The starting design is an 86-residue minibinder that lays its first and third helices against a largely helical face of the target, a bacterial DNA-binding protein of the MmcQ/YjbR family. All structures and binding outcomes described here come from computation, not from measurement.

Target sequence: MAKAKRHTPRKTKAKRGVNYARVQEIARELPGVEDSTSYGTPALKVRGTLLARLKEDGETLVLKTTFTDRELLLGAAPDVFYLTDHYLKYPWILVRLPQIDESFLRELMAEAWQLSAPASLVKEREKG

Starting design: QPPRWTASSMIRRLLFILRLLRRFGRGRGGSEEGAELQREILRLYERVAARLEESGDAGKEVSPDEQEELERLIREYRRFLARRRQ

The two are predicted to dock like this:
């Protein structure tokens, strides 16, 4: 009878998987982000700087990161994050949208925004 | 040259690593190694956060010892995850 408390696994409210429309909604909450295109697929830019783009498969987001953070993410969840040779020298990571939960994507989008936005816009947001 | 870590940037990085361990580091073979790593990261976080609260200088560089400890913890994190994939 007392063993029921062990049934709160880390699978609480599994909100895995987002689509690109939801990515766009999250991105529009960030200052200065606009929908765009890059090589014929949808993209997100902040003041003209590429923040993210959708791959041709419609399910993989190429997202701005740092080399350190990319290494941490690839190690932590290779079923969600991956890299191809094309991006090896550039600070981008590939995200399998069906595999990522929305709250974590929101965190990563905010980090990508901070990396891509002009310093003046970042400082303006920090002030309030 | 290693990156310069300020108190605020180190706190952000430590919290990011803890979040990754929480989200992706459990349920894979029951290793106590991950729990010890989380505790070490939390101890460094608490030390830097306490100093930041005392000084109020989020832009001040962390000590060389703290920077070295973070780099060691990142290496241990990488090893931990690599072993779990084997």
């Amino acid at each position: 009878m007392a063993k029921a408390k062990r049934h709160t696994p880390r699978k609480t409210k599994a909100k895995r998987g987002v689509n690109y429309a939801r990515v766009q909604e999250i991105a529009r909450e960030l200052p200065g982000v606009e929908d765009s295109t890059s090589y014929g697929t949808p993209a997100l830019k902040v003041r003209g700087t590429l923040l993210a783009r959708l791959k041709e498969d419609g399910e993989t987001l190429v997202l701005k990161t740092t080399f350190t953070d990319r290494e941490l993410l690839l190690g932590a969840a290779p079923d969600v994050f991956y890299l191809t040779d094309h991006y090896l020298k550039y600070p981008w990571i590939l995200v399998r949208l069906p595999q990522i939960d929305e709250s974590f994507l929101r965190e990563l989008m905010a980090e990508a925004w901070q990396l891509s936005a002009p310093a003046s816009l970042v400082k303006e947001r920090e002030k309030g | 040259q290693p990156p310069r870590w300020t108190a605020s940037s180190m706190i952000r990085r430590l919290l990011f690593i803890l979040r990754l361990l929480r989200r992706f580091g459990r349920g894979r073979g029951g290793s106590e190694e991950g729990a010890e790593l989380q505790r070490e990261i939390l101890r460094l976080y608490e030390r830097v956060a306490a100093r930041l609260e005392e000084s109020g200088d989020a832009g001040k560089e962390v000590s060389p010892d703290e920077q070295e400890e973070l780099e060691r913890l990142i290496r241990e994190y990488r090893r931990f995850l690599a072993r779990r994939r084997q």

On binder helix 1, Phe16, Leu20 and Phe24 cover a nonpolar patch formed by target Leu72, Leu73, Ala76, Ala77, Phe104 and Leu108. Arginines pair with the target's acids around it: Arg12 with Glu111, Arg13 with Asp69, Arg19 with Glu107, and Arg23 with Asp101 and Glu107. From helix 3, Tyr77, Arg78, Leu81 and Arg85 meet the target between Glu71 and Ala76. Each mutant alters the binder and is compared with the template, the best design up to that point.

Arg12→Tyr + Arg26→Tyr is predicted to be harmful, and no reliable pose emerges. Binder Arg12 forms a salt bridge with target Glu111 and a hydrogen bond with Gln114, whereas Arg26, in a loop, has no lasting contact. Losing the ion pair is the likelier cause, though the substitutions are not separated.

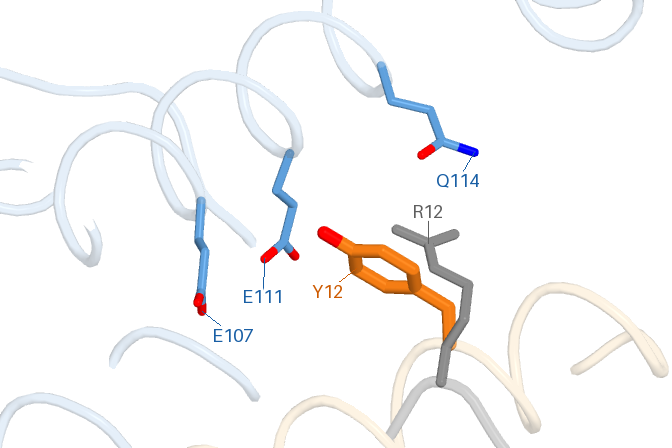
Arg12→Tyr near target Glu107, Glu111 and Gln114, with the old side chain gray, the new one orange and target residues blue. Here and below, any dashes link polar atoms that lie close in one sampled model; the description keeps to bonds found in a majority of the models.

Phe16→Met + Arg23→His outperforms the starting design in silico and becomes the template. The flexible methionine keeps the phenylalanine's contacts with target Asp69 and Leu72 but not those with Leu73 and Leu108. The histidine lies against target Ser103 and Phe104, giving up both of the arginine's salt bridges. Nearby, binder Arg19 gains an ion pair with target Glu111, while Arg13 trades its bridge to Asp69 for contact with Leu72. With so much lost, the contacts do not readily explain the gain.

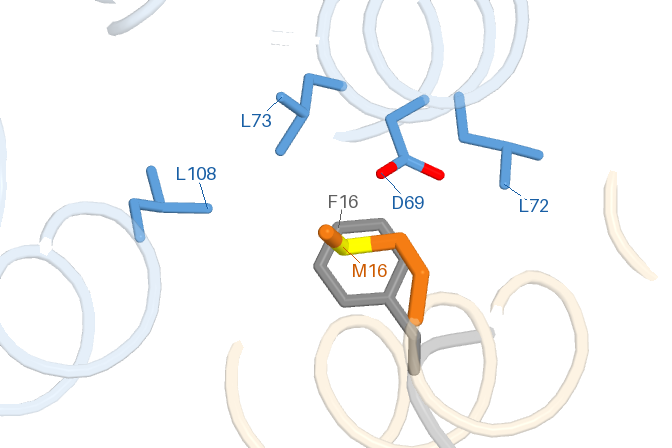
Phe16→Met among target Asp69, Leu72, Leu73 and Leu108.

Arg12→Phe + His23→Phe + Tyr77→Leu is inferior by the score and cannot be placed with confidence. It removes the charge that pairs with target Glu111, puts a wholly nonpolar ring beside Ser103, and shrinks a side chain resting on Leu72. Any of these could contribute.

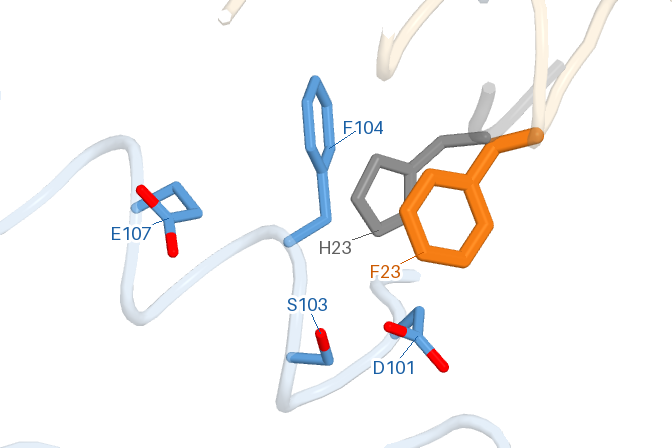
His23→Phe beside target Asp101, Ser103, Phe104 and Glu107.

Arg13→His + Leu20→Lys underperforms badly in silico, leaving the binding mode uncertain. In the template, Arg13 lies along target Thr68 and Leu72, and Leu20 nestles among Leu72, Ala76 and Phe104. Burying a lysine's charge in that nonpolar site would be costly, although the histidine may share the blame.

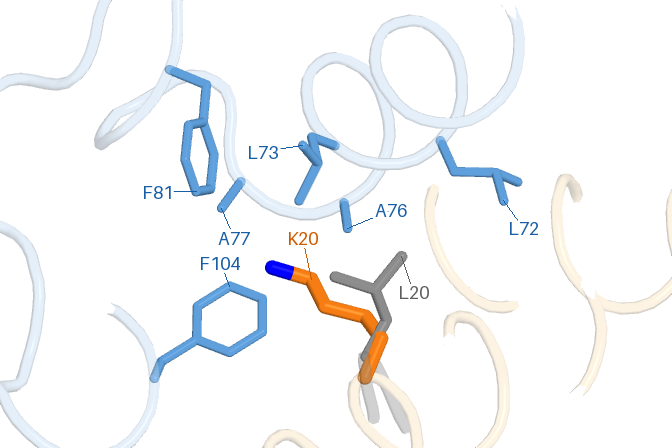
Leu20→Lys, laid onto the template's pose, among target Leu72, Leu73, Ala76 and Phe104.

Arg13→His + Phe24→His + Leu81→Tyr is predicted to be very harmful, again without a dependable pose. Besides repeating the change at position 13, it makes the ring against target Ala77 and Phe104 more polar and enlarges the side chain against Ala76. Both changes plausibly fit this nonpolar surface poorly, but their effects cannot be disentangled.

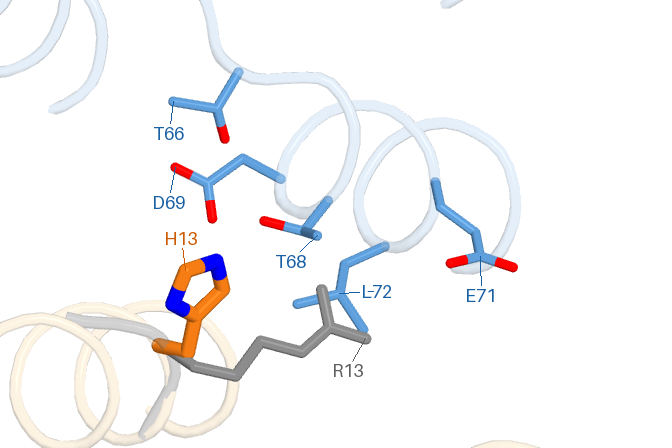
Arg13→His, superimposed on the template's pose, near target Thr68, Asp69 and Leu72.

Arg12→Met + Arg13→Lys is inferior by the score. The lysine looks well accommodated, keeping contact with target Leu72 while adding a hydrogen bond to Thr68 and a salt bridge to Asp69. The methionine, however, only grazes target Glu111. This suggests that an ion pair at position 13 does not compensate for losing the one at position 12.

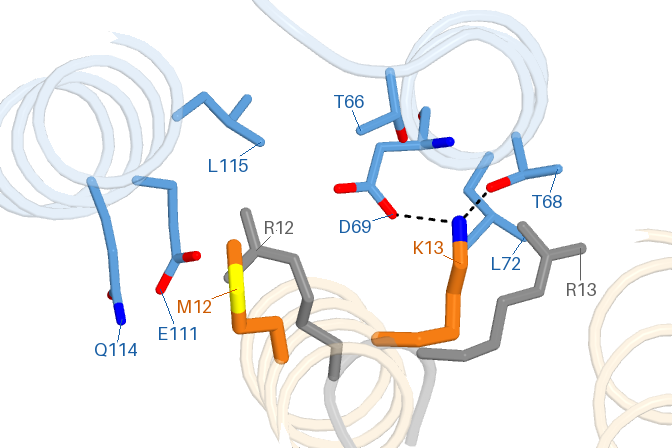
Arg12→Met and Arg13→Lys near target Thr68, Asp69, Leu72 and Glu111.

Arg13→Ala is predicted to be helpful and is carried forward. Where the arginine leaned on target Thr68 and Leu72, the alanine makes only glancing contact, yet binder Trp5 now reaches Thr68 and Leu20 reaches Leu73. As a lone substitution, it shows that the long side chain is dispensable in the model. Its removal may let the neighbors settle more closely, and alanine also favors a helix.

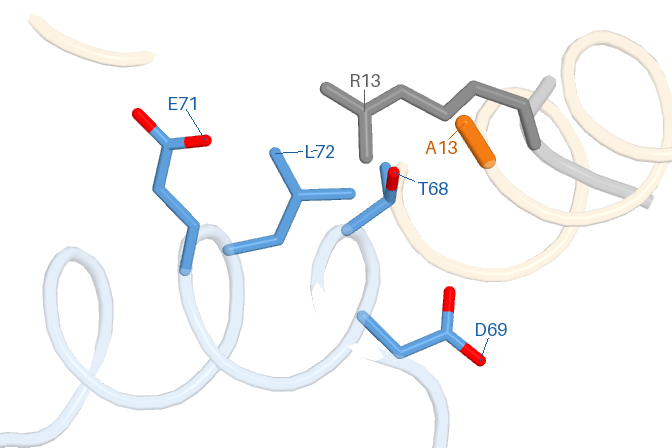
Arg13→Ala facing target Thr68, Asp69, Glu71 and Leu72.

Phe24→Pro + Leu81→Pro underperforms the template by a wide margin in silico. Position 24 leaves target Ala77 and Phe104 for Asp101, and position 81 loses Ala76. The binder shifts, pulling Leu20 away from target Leu72, Leu73 and Ala76. Proline lacks the amide hydrogen needed for helical hydrogen bonding, so distortion of both contact helices probably compounds the loss of two nonpolar side chains.

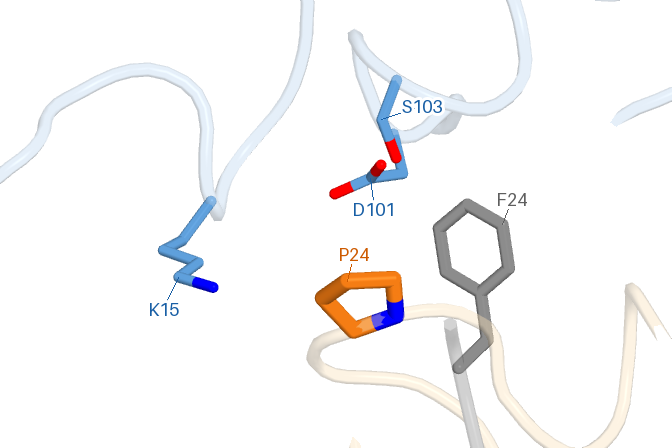
Phe24→Pro near target Lys15, Asp101 and Ser103, with the earlier binder laid onto the mutant's pose.

His23→Arg + Ser55→Thr is predicted to be harmless but brings no advantage, so the template stays. The arginine regains salt bridges with target Asp101 and Glu107, while position 55 remains off the interface. The histidine already touches target Ser103 and Phe104 and by now hydrogen-bonds to Glu107, which may be why the added charge matters little.

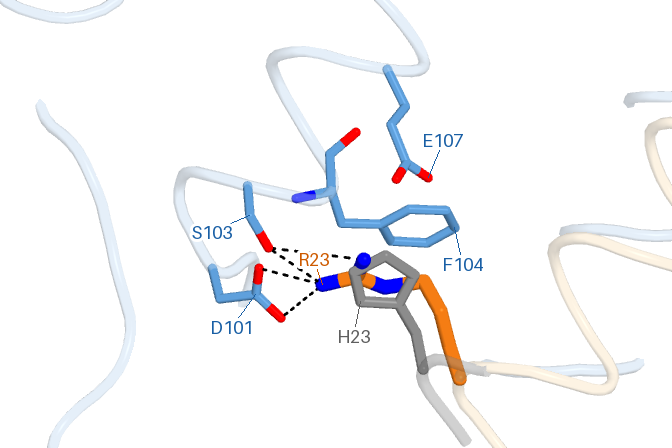
His23→Arg with target Asp101, Ser103, Phe104 and Glu107.

Ile74→Trp is inferior by the score. The isoleucine on helix 3 touches target Leu72, and the larger indole spreads onto Thr68 and Glu71 as well, but binder Leu20 loses Leu73. Extra bulk at the rim seems to come at the expense of packing in the center.

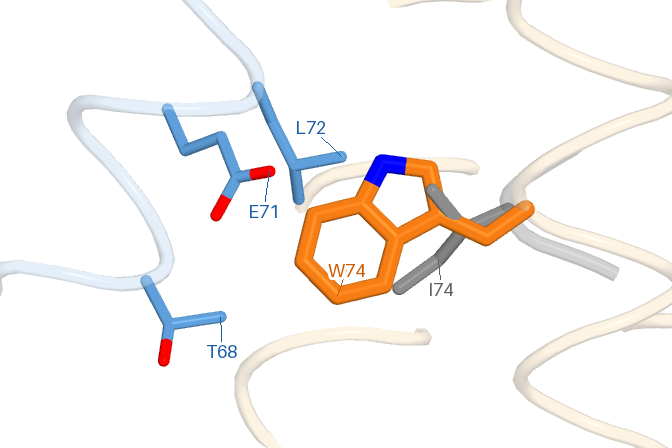
Ile74→Trp against target Thr68, Glu71 and Leu72.

Leu15→Arg + His23→Arg + Arg78→Leu outperforms the template in silico and replaces it. Position 15, previously without a stable contact, forms a salt bridge with target Glu111, and Arg23 again bridges Asp101 and Glu107. Leu78 exchanges an ion pair with target Glu71 for simple packing against it, and binder Phe24 regains Ala76. Since Arg23 gave no advantage in the earlier mutant, the benefit may come from position 15, position 78 or the combination.

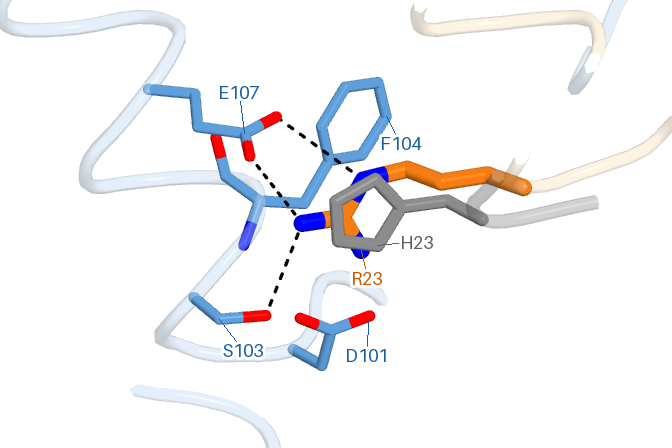
His23→Arg beside target Asp101, Ser103, Phe104 and Glu107.

Arg12→Gln + Leu20→Phe is predicted to be severely harmful, and the model finds no convincing arrangement. Glutamine cannot reproduce the arginine's salt bridge to target Glu111 and may not reach Leu115. Phenylalanine is nonpolar, but may be too large for the space that leucine fills between target Leu72, Leu73, Ala76 and Phe104.

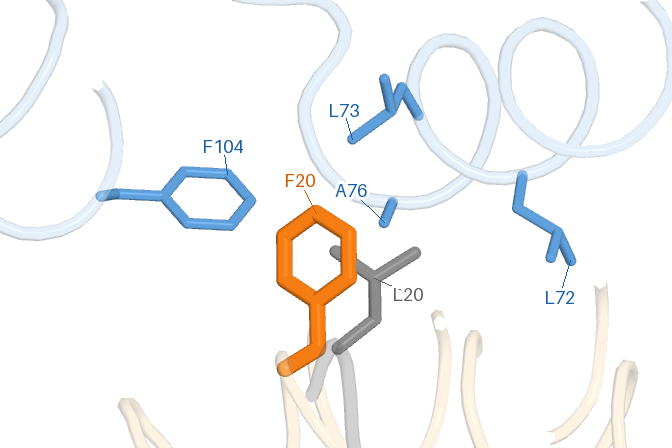
Leu20→Phe among target Leu72, Leu73, Ala76 and Phe104.

Arg43→Ala + Ala58→Pro is about level with the template by the score and is not retained. Neither position, one on helix 2 and the other in a loop, engages the target before or after. A proline appears easier to accommodate in this loop than in the contact helices.

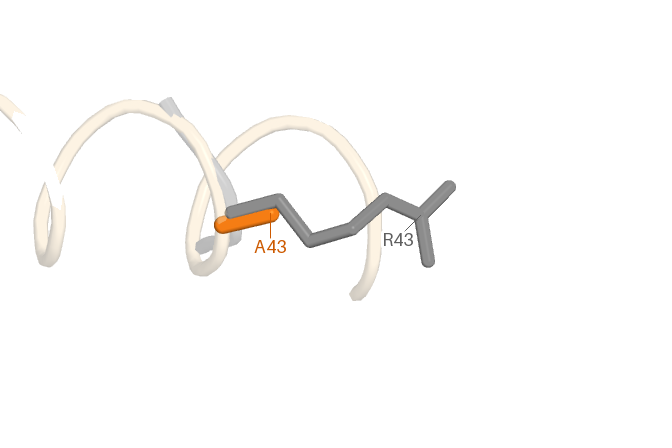
Arg43→Ala, with no target residue close enough to be drawn.

Trp5→Phe + Tyr77→Leu is superior by the score and becomes the template. The smaller ring at position 5 still rests on target Thr68, while Leu77 only brushes Leu72, on which the tyrosine lay. Binder Leu78 moves from target Glu71 to Gly75, and Arg85 gains a hydrogen bond to the backbone of Ala76, although Leu20 loses Leu73 and Phe24 loses Ala76. Less bulk may let helix 3 seat differently, but neither substitution can be credited alone.

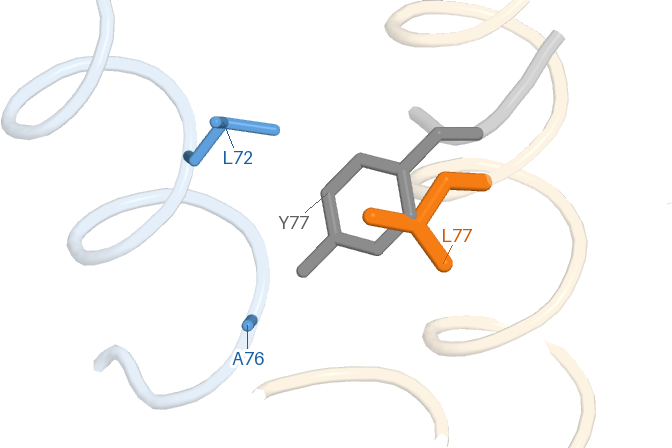
Tyr77→Leu next to target Leu72 and Ala76.

Gly34→Tyr is predicted to be harmless, with no real gain, and is left behind. This helix 2 position makes no persistent contact with the target as either residue, so the added ring has no partner there.

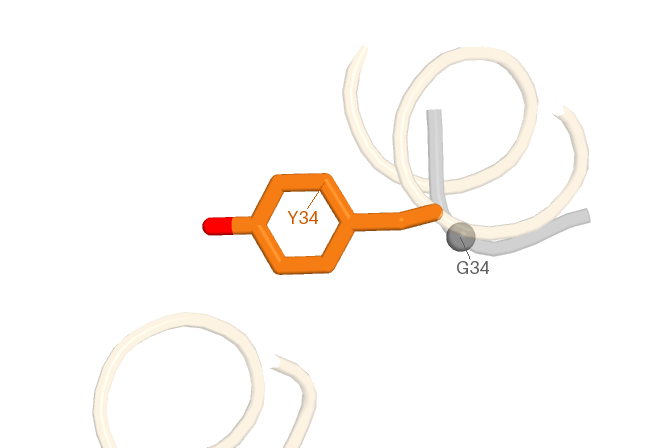
Gly34→Tyr, with no target residue near enough to show.

Leu20→Tyr + Leu78→Glu falls far below the template in silico. The tyrosine makes more contacts than the leucine, touching target Asp69, Leu72, Leu73 and Phe104 and hydrogen-bonding to Asp69, but it leaves Ala76. Binder Met16 loses target Asp69, and Phe5 loses Thr68. Meanwhile Glu78 abandons target Gly75 and Ala76 for Leu72, bringing its negative charge close to Glu71. Crowding at the center and repulsion at the rim are both plausible causes.

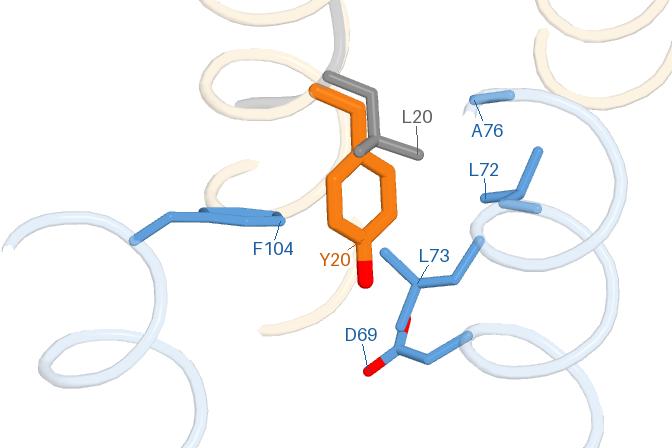
Leu20→Tyr among target Asp69, Leu72, Leu73, Ala76 and Phe104.

The best design overall is the template produced by Trp5→Phe + Tyr77→Leu. It also carries Arg13→Ala, Leu15→Arg, Phe16→Met and Arg78→Leu, with position 23 restored to arginine. It is far superior to the starting design by the score, and its interface is predicted with confidence.

Final design: QPPRFTASSMIRALRMILRLLRRFGRGRGGSEEGAELQREILRLYERVAARLEESGDAGKEVSPDEQEELERLIRELLRFLARRRQ

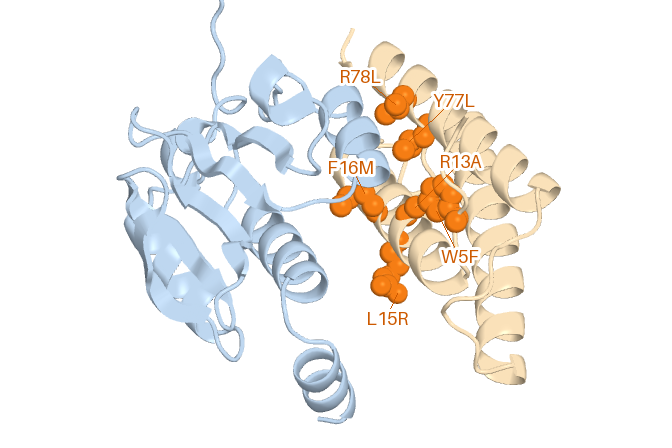
The final complex, with the target pale blue, the binder pale orange and the side chains that differ from the start as orange spheres.

The predictions favor a binder with a closely fitted nonpolar center. Met16, Leu20 and Phe24, joined by Ile17, cover the patch around target Leu72, Leu73, Ala76 and Phe104. Leucine appears to suit position 20, since mutants with lysine, phenylalanine or tyrosine there all fare much worse, though each carries a second substitution. Helix 3 extends this surface with the aliphatic Ile74, Leu78 and Leu81, while Arg85 hydrogen-bonds to the backbone of target Gly75 and Ala76.

Along the target's acidic border of Asp101, Glu107 and Glu111, the predictions favor arginine at binder positions 12, 19 and 23, with histidine a comparable alternative at 23. Every mutant lacking Arg12 underperforms, again always alongside other changes. The salt bridge from binder Arg15 is less certain, as it is not among the final model's contacts. Near target Thr68, the favored binder has a small residue at 13 and phenylalanine at 5. The features to avoid appear to be charge or excess bulk at position 20, a large ring at 74, an acid facing target Glu71, and proline in the contact helices.